Changing a nanobody against a cold shock domain protein

The target was a cold shock domain-containing protein from the Terrabacteria group: MARGKIKRIFAERGYGFIRLEDNSEVFFHRSSVKDTAFESLAEGQEVEVQVQSAARGPRASEVKPVQEQSRT

The starting binder was this nanobody, numbered sequentially along its chain: QVQLQESGGGLVQAGGSLRLSCAASGSFDFILTMGWYRQAPGKLRELVAAIFEDGRTIYADSVKGRFTISRDNAKNTVYLQMNSLKAEDTAVYYCNADTYEGGRFEEYWGQGTQVTVSS

Every structure and outcome here was computed, and none was checked by experiment.

In round one, the binder's Ile58 went to Val, Tyr100 to Glu and Phe105 to Trp. Ile58, in CDR2, had rested on the target's Arg13. In CDR3, Tyr100 had covered target Pro58, and Phe105 had nestled among Phe17, Glu25, Val26 and Phe27. This variant was predicted to engage the target far less strongly than the incumbent, our starting design. No reliable pose emerged, though a bulkier ring at 105 may have been hard to accommodate.

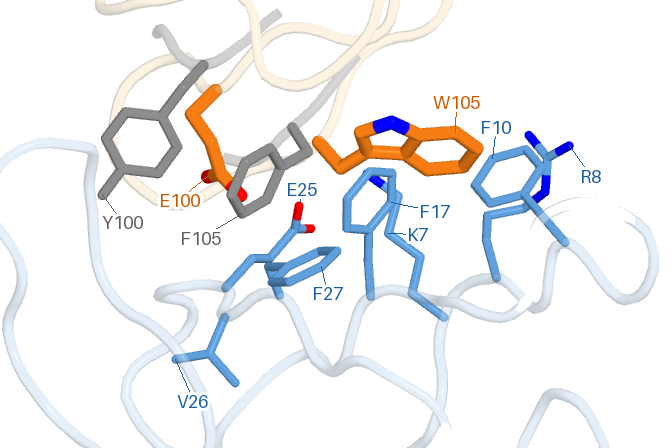
Phe105 to Trp and Tyr100 to Glu, overlaid on the earlier pose near target Phe17 and Phe27, with old side chains gray, new ones orange and target residues blue. Throughout, dashed lines are the polar contacts of just the one model drawn; the text follows the consensus of the predictions, so the two can differ.

Round two changed Phe30 to Met, Phe52 to Lys and Asp98 to Arg. Phe30, in CDR1, had lain against target Arg56 and Gly57, and Phe52 against Tyr15 and Phe27. Asp98 had formed a salt bridge with target Arg13. Predicted binding fell steeply, and the placement was uncertain. Positive charge so near Arg13 was one plausible cause.

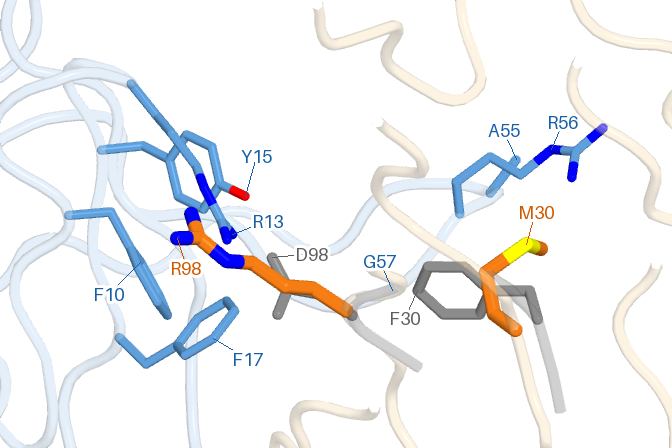
Phe30 to Met and Asp98 to Arg, overlaid on the earlier pose near target Arg13, Tyr15 and Arg56.

Next came Phe30 to Ile and Gly103 to Ala, altering that same CDR1 contact and a CDR3 residue whose backbone had hydrogen-bonded to target Glu25. With these, the modelled binder held the target less firmly. Without a dependable structure, the cause remained open.

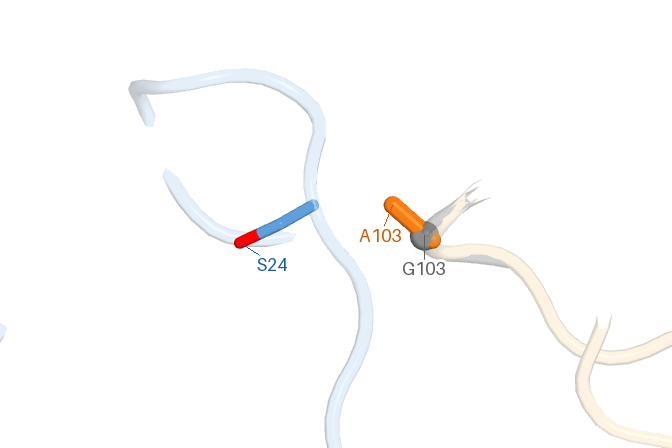
Gly103 to Ala beside target Ser24.

Round four took Thr33 to Asp and Glu53 to Asp. Thr33, in CDR1, had hydrogen-bonded to target Tyr15, while Glu53, in CDR2, had paired with target Arg59. The variant was predicted to engage much less strongly than the incumbent. It settled into no trustworthy pose, so contacts offered no explanation.

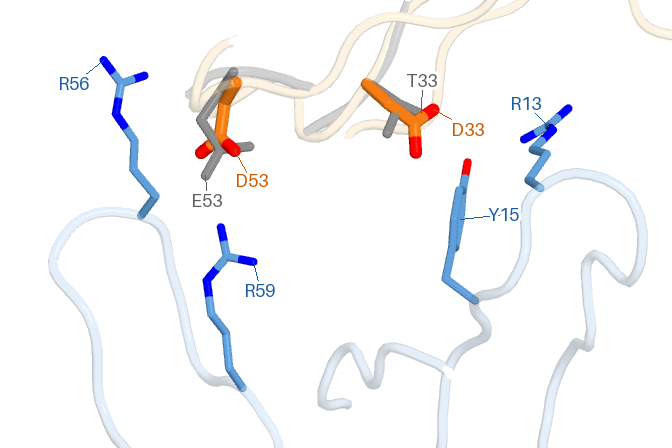
Thr33 to Asp and Glu53 to Asp, overlaid on the earlier pose near target Arg13, Tyr15, Arg56 and Arg59.

Round five tried Thr33 to Met, Ile58 to Asp and Phe105 to His, whose original side chains had met target Tyr15, Arg13 and the Phe17 and Phe27 patch, respectively. Computed binding was sharply down. The pose was again unresolved, but a polar histidine may have suited that greasy patch poorly.

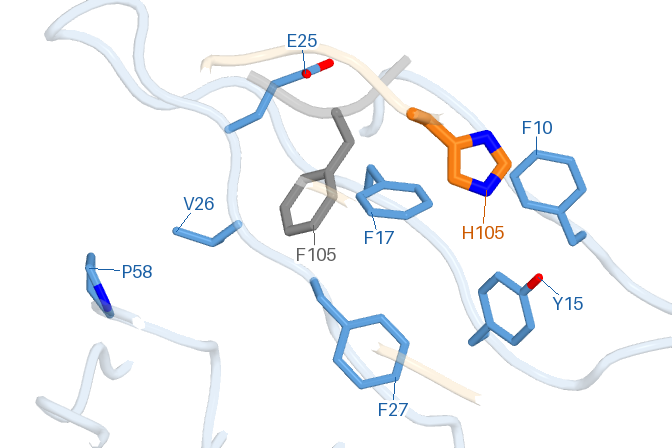
Phe105 to His among target Phe17, Glu25, Val26 and Phe27.

Round six combined Phe30 to Asp, Thr33 to Arg, Glu53 to Tyr and Gly103 to His. The old residues had touched target Arg56, Tyr15, Arg59 and Glu25, in that order. The binder was predicted to hold on far less firmly, with no credible pose. Giving up both an aromatic contact and a salt bridge could have contributed.

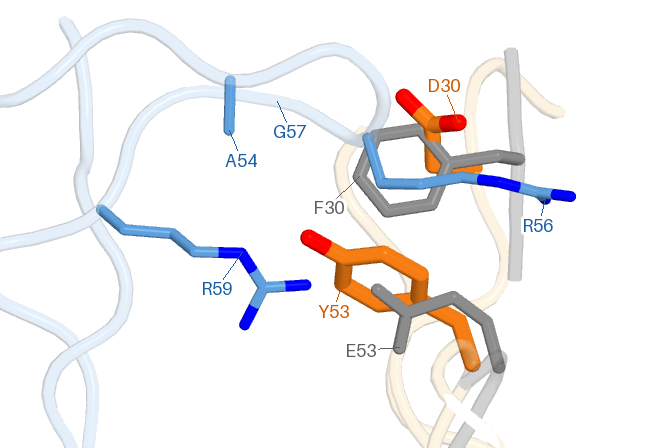
Glu53 to Tyr and Phe30 to Asp, overlaid on the earlier pose near target Arg56, Gly57 and Arg59.

In round seven, Phe52 went to Trp and Arg104 to Tyr. Phe52 had sat against target Tyr15 and Phe27. Arg104, in CDR3, had hydrogen-bonded to the backbone of target Asn23, close to the like-charged Arg19. The modelled variant engaged less strongly than the incumbent. Its position was too uncertain to implicate either ring.

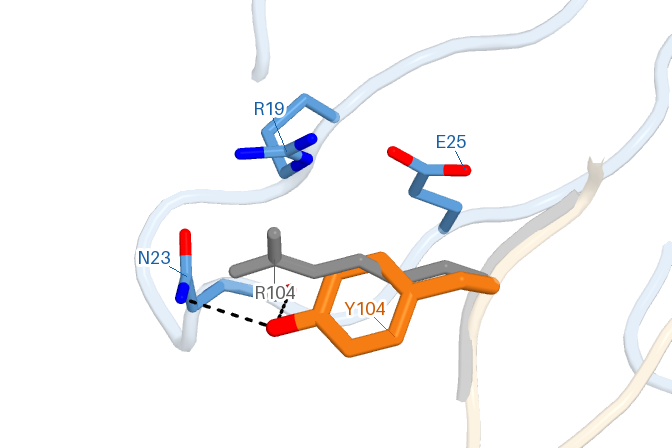
Arg104 to Tyr near target Arg19, Asn23 and Glu25.

Round eight brought Thr33 to Asp, Phe52 to Leu, Asp98 to Ile and Gly103 to Arg. The first three had all touched target Tyr15, with Asp98 also bridging to Arg13, and Gly103 had bonded to Glu25. Predicted binding was up, and this became the incumbent. Asp33 now paired with target Arg13 and bonded to Tyr15, Leu52 stayed against Tyr15, and Ile98 lay on Phe10, Tyr15 and Phe17. Arg103 kept the backbone bond and added a salt bridge to target Asp22. Moving the acid from 98 to 33 plausibly satisfied Arg13 while giving the aromatic rings a nonpolar partner. Asp33 had also appeared in round four, so its company evidently mattered.

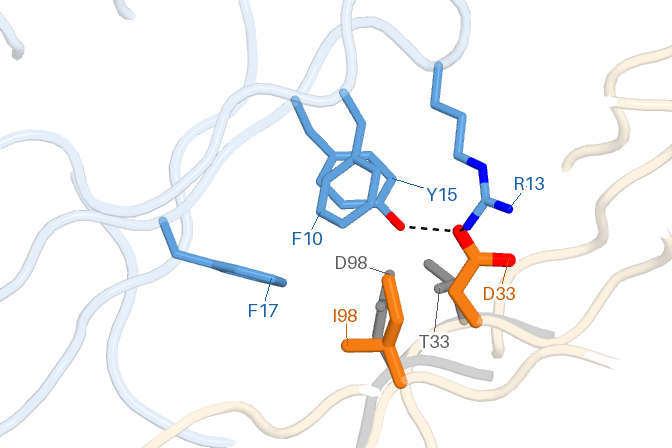
Asp98 to Ile and Thr33 to Asp against target Phe10, Arg13, Tyr15 and Phe17.

Round nine changed Asp33 to Leu, Leu52 to Arg and Arg104 to Glu. Asp33 had held target Arg13 and Tyr15, Leu52 had touched Tyr15, and Arg104 had lain along Arg19, Asn23 and Glu25. The computed hold on the target was far weaker. Leu33 lost the polar bonds, and Arg52 approached target Arg59. Glu104 paired with target Arg19 but also neighbored Glu25. The lost bonds and new repulsions probably outweighed that pairing.

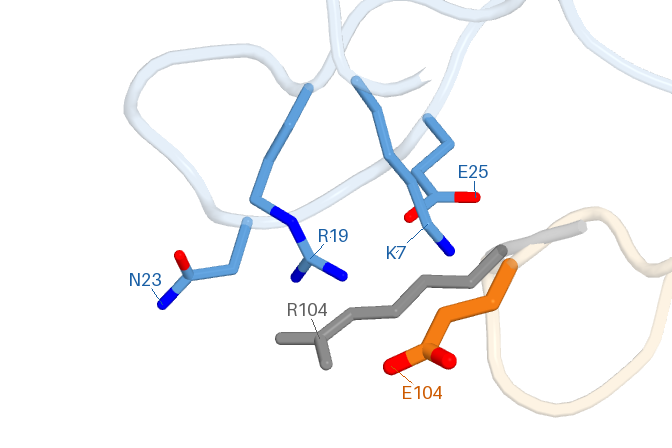
Arg104 to Glu near target Lys7, Arg19, Asn23 and Glu25.

Round ten took Leu32 to Ile, Asn96 to Leu, Tyr100 to Trp and Arg104 to Tyr. Leu32 had rested on target Tyr15, Phe17 and Phe27, and Asn96 had bonded to Arg13. Tyr100 had covered target Gly57 and Pro58, and Arg104 had bonded to Asn23. This variant was expected to engage far less strongly. Ile32 left the aromatic patch, Leu96 traded its bond for contact with target Phe10, and the binder's Tyr37 and Arg103 lost polar partners. Trp100 and Tyr104 still touched the target, apparently without compensating.

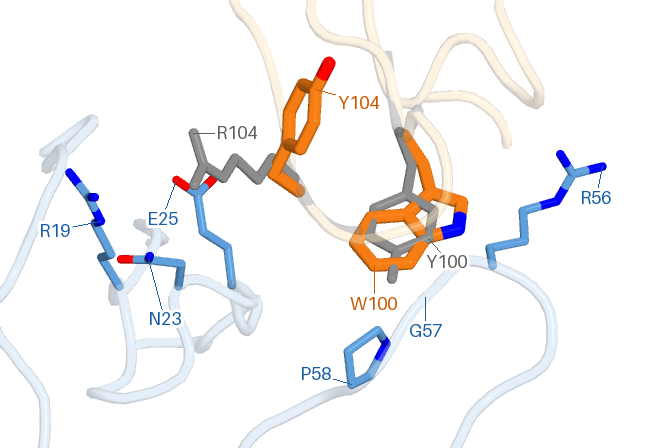
Tyr100 to Trp and Arg104 to Tyr near target Arg19, Glu25, Arg56 and Pro58.

Round eleven tried Phe30 to Asn, Tyr100 to Gln and Arg104 to Pro. The two rings had lined the target's loop from Arg56 to Pro58, and Arg104 had lain against Glu25. Modelled binding dropped heavily. Asn30 only grazed that loop, Gln100 moved to target Phe17, and the binder's Arg103 lost its links to Asp22, Ser24 and Glu25. Proline may have distorted the neighboring backbone, on top of the loss of both rings.

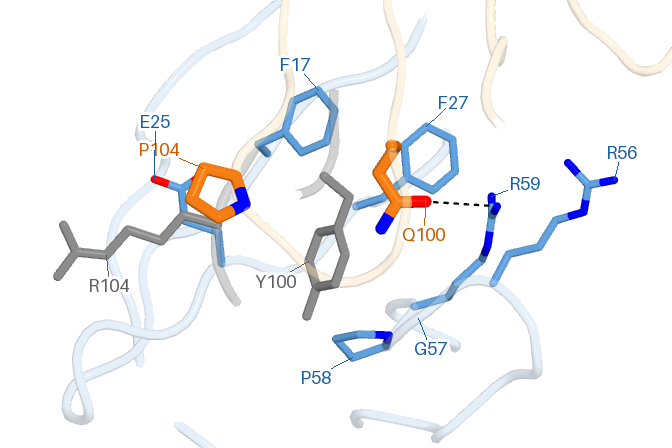
Arg104 to Pro and Tyr100 to Gln near target Phe17, Glu25 and Pro58.

In round twelve, Arg103 went to Leu and Glu107 to Asp. These CDR3 residues had formed salt bridges with target Asp22 and Arg8, respectively. The binder was predicted to hold less firmly. Asp107 kept its bridge and Leu103 kept the backbone bond, but the Asp22 pairing vanished, and the binder's Leu32 slipped off Tyr15 and Phe17. Either loss might have mattered.

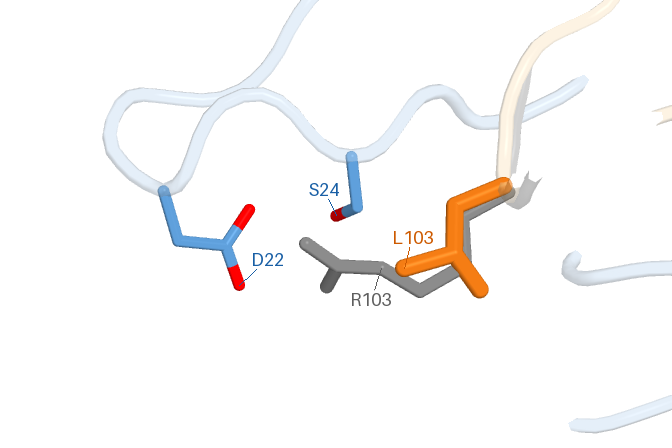
Arg103 to Leu beside target Asp22 and Ser24.

Round thirteen changed Asn96 to Tyr and Tyr100 to Val, where the old residues had bonded to target Arg13 and covered Gly57 and Pro58. The variant engaged less strongly in the prediction. Tyr96 still bonded to Arg13, but Val100 merely brushed target Arg56, and the binder's Ile98 lost Phe10. Thinner packing seemed the likelier cost.

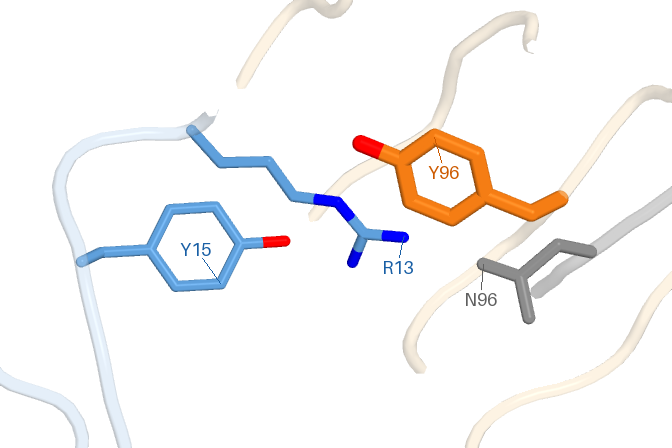
Asn96 to Tyr near target Arg13 and Tyr15.

Round fourteen combined the binder's Arg56 to Tyr, Tyr100 to Val, Arg103 to Ile and Phe105 to Leu. These had engaged target His29, Pro58, Asp22 and the Phe17 and Phe27 patch, respectively. Predicted binding was far below the incumbent's. No convincing pose remained, perhaps because so much of CDR3's grip changed at once.

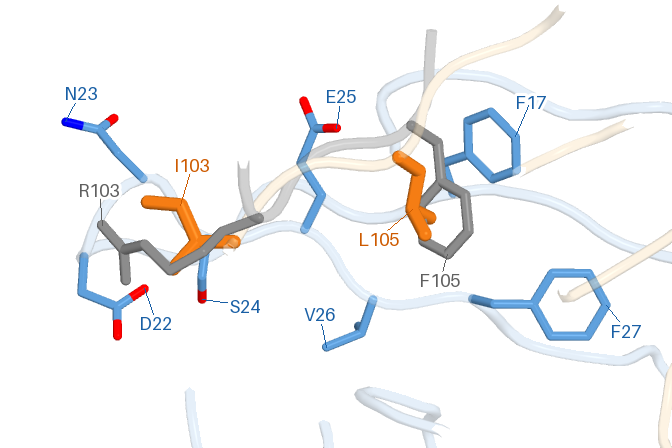
Phe105 to Leu and Arg103 to Ile near target Phe17, Asp22, Glu25 and Phe27.

Round fifteen took Asn96 to His and Arg104 to Thr. Asn96 had bonded to target Arg13, and Arg104 to Asn23, beside Arg19. The modelled binder held the target about as firmly, and the incumbent stayed. His96 scarcely reached Arg13, while Thr104 rested on Glu25. Relief from repulsion may have offset the lost hydrogen bonds.

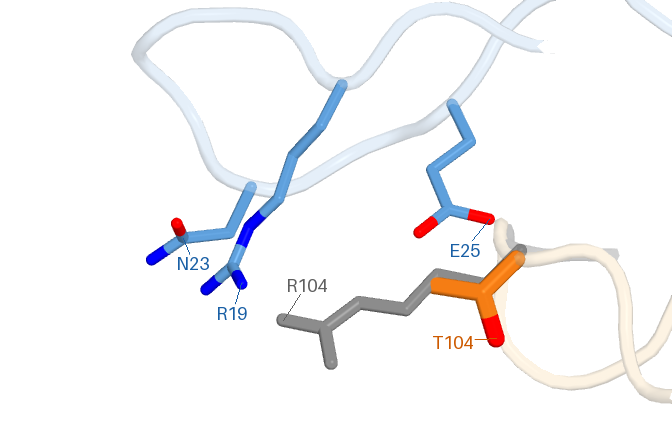
Arg104 to Thr near target Arg19, Asn23 and Glu25.

Round sixteen tried Glu53 to Asp and Arg104 to Val. Glu53 had by then paired with target Arg56, and Arg104 still sat near target Arg19. This variant was predicted to engage more strongly, and it became the incumbent. Asp53 bridged to both Arg56 and Arg59 of the target, and Val104 lay against Glu25 with no charge conflict. Both plausibly helped, although Asp53 had shown no such benefit in round four's combination.

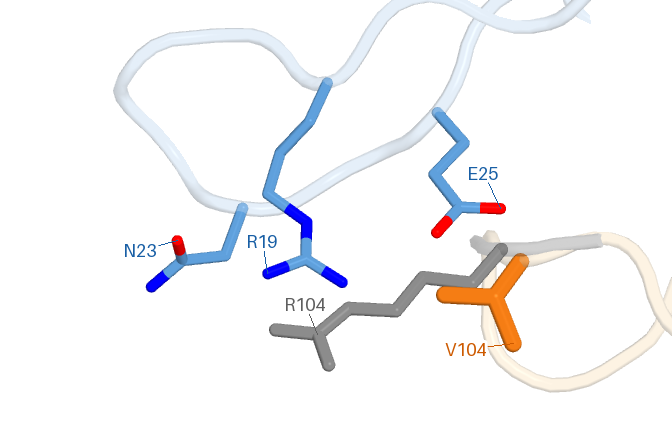
Arg104 to Val near target Arg19, Asn23 and Glu25.

In round seventeen, Asp33 went to Ile and Glu107 to Trp, replacing the acids paired with target Arg13 and Arg8. Computed binding was far lower. Ile33 touched target Tyr15 and Trp107 lay on Arg8 and Phe10, but both salt bridges disappeared and the pose shifted. Nonpolar contact apparently could not replace charge pairing here.

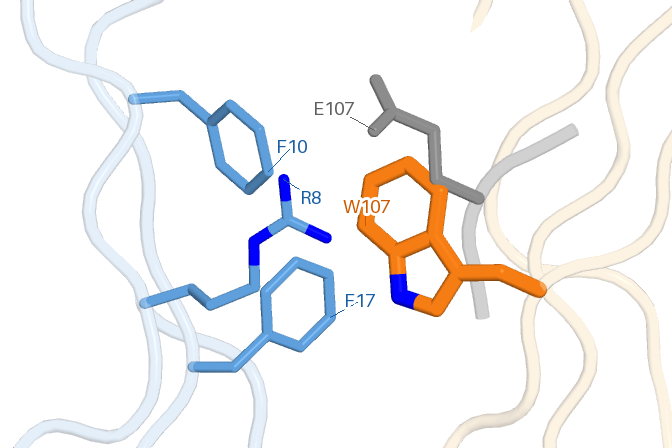
Glu107 to Trp against target Arg8, Phe10 and Phe17.

Round eighteen changed the binder's Asp33 to Asn, Arg56 to Ser and Ile58 to Leu. Asp33 had held target Arg13 and Tyr15, Arg56 had bonded to His29, and Ile58 now only skimmed Glu12. The predicted hold was less firm. Leu58 reached target Arg13, but Asn33 kept only Tyr15, and Ser56 had no lasting partner. The missing salt bridge and His29 contact were the likely costs.

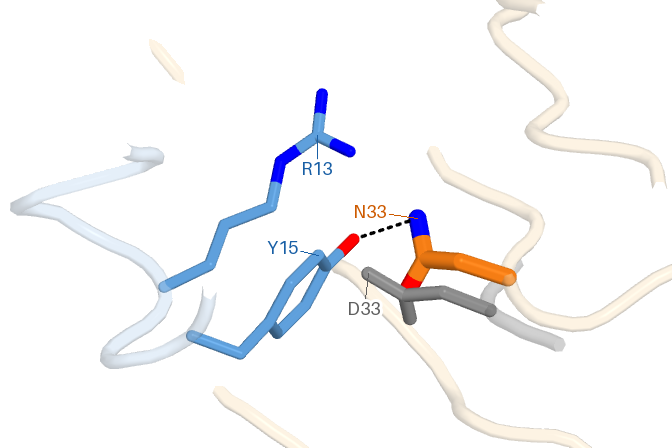
Asp33 to Asn beside target Arg13 and Tyr15.

Round nineteen brought Ile58 to Val, Thr99 to Val and Glu106 to Asn. Ile58 had lightly touched target Glu12, and the two CDR3 residues had made no consistent contact. The variant was predicted to engage more strongly, and it became the incumbent. Val58 settled against target Arg13, while Val99 and Asn106 still lacked steady partners. The packing may have helped, but these contacts did not fully explain the gain.

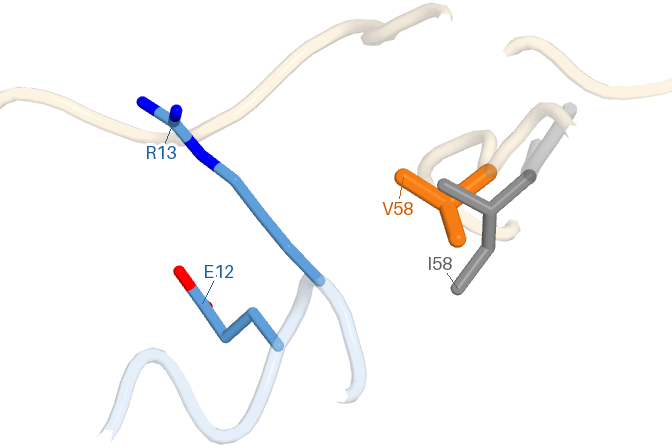
Ile58 to Val near target Glu12 and Arg13.

That design, carrying the changes from rounds eight, sixteen and nineteen, was the best overall. It was predicted to bind far better than the start, with moderate confidence in the interface. Its sequence was: QVQLQESGGGLVQAGGSLRLSCAASGSFDFILDMGWYRQAPGKLRELVAAILDDGRTVYADSVKGRFTISRDNAKNTVYLQMNSLKAEDTAVYYCNAIVYEGRVFNEYWGQGTQVTVSS

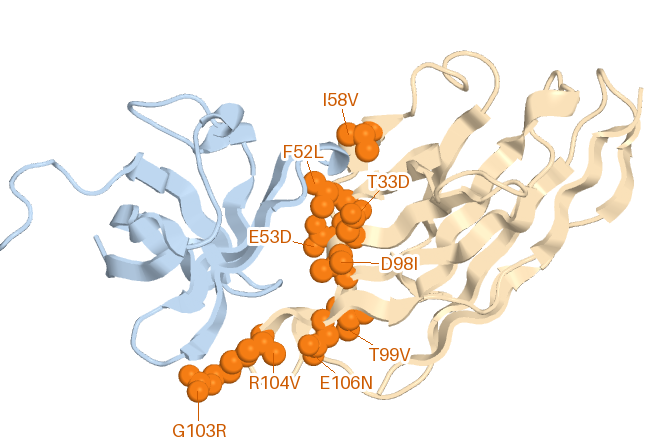
The whole final complex, with the target pale blue, the binder pale orange and side chains that differ from the start as orange spheres.

So what did this target want? Changes always came in groups, so the lessons are inferences. The predictions favored nonpolar side chains on the target's exposed rings, supplied by the binder's Leu32, Leu52, Ile98 and Phe105, with aromatic Phe30 and Tyr100 along the target loop from Arg56 to Pro58. Around these, they favored complementary charges: binder Asp33 for target Arg13, Asp53 for Arg56 and Arg59, Glu107 for Arg8, and Arg103 for Asp22. They also favored keeping the binder's backbone bonds to target Glu25 and its Arg56 against His29, with compact valines at 58 and 104.

The predictions went against combinations that removed the acid at binder position 33, put a positive charge at 52 or 98, placed tyrosine, glutamate or proline at 104, or replaced Phe30, Tyr100 or Phe105. They also favored judging a change in context, since Asp33, Asp53 and Val58 each appeared in a much poorer variant before joining the best one.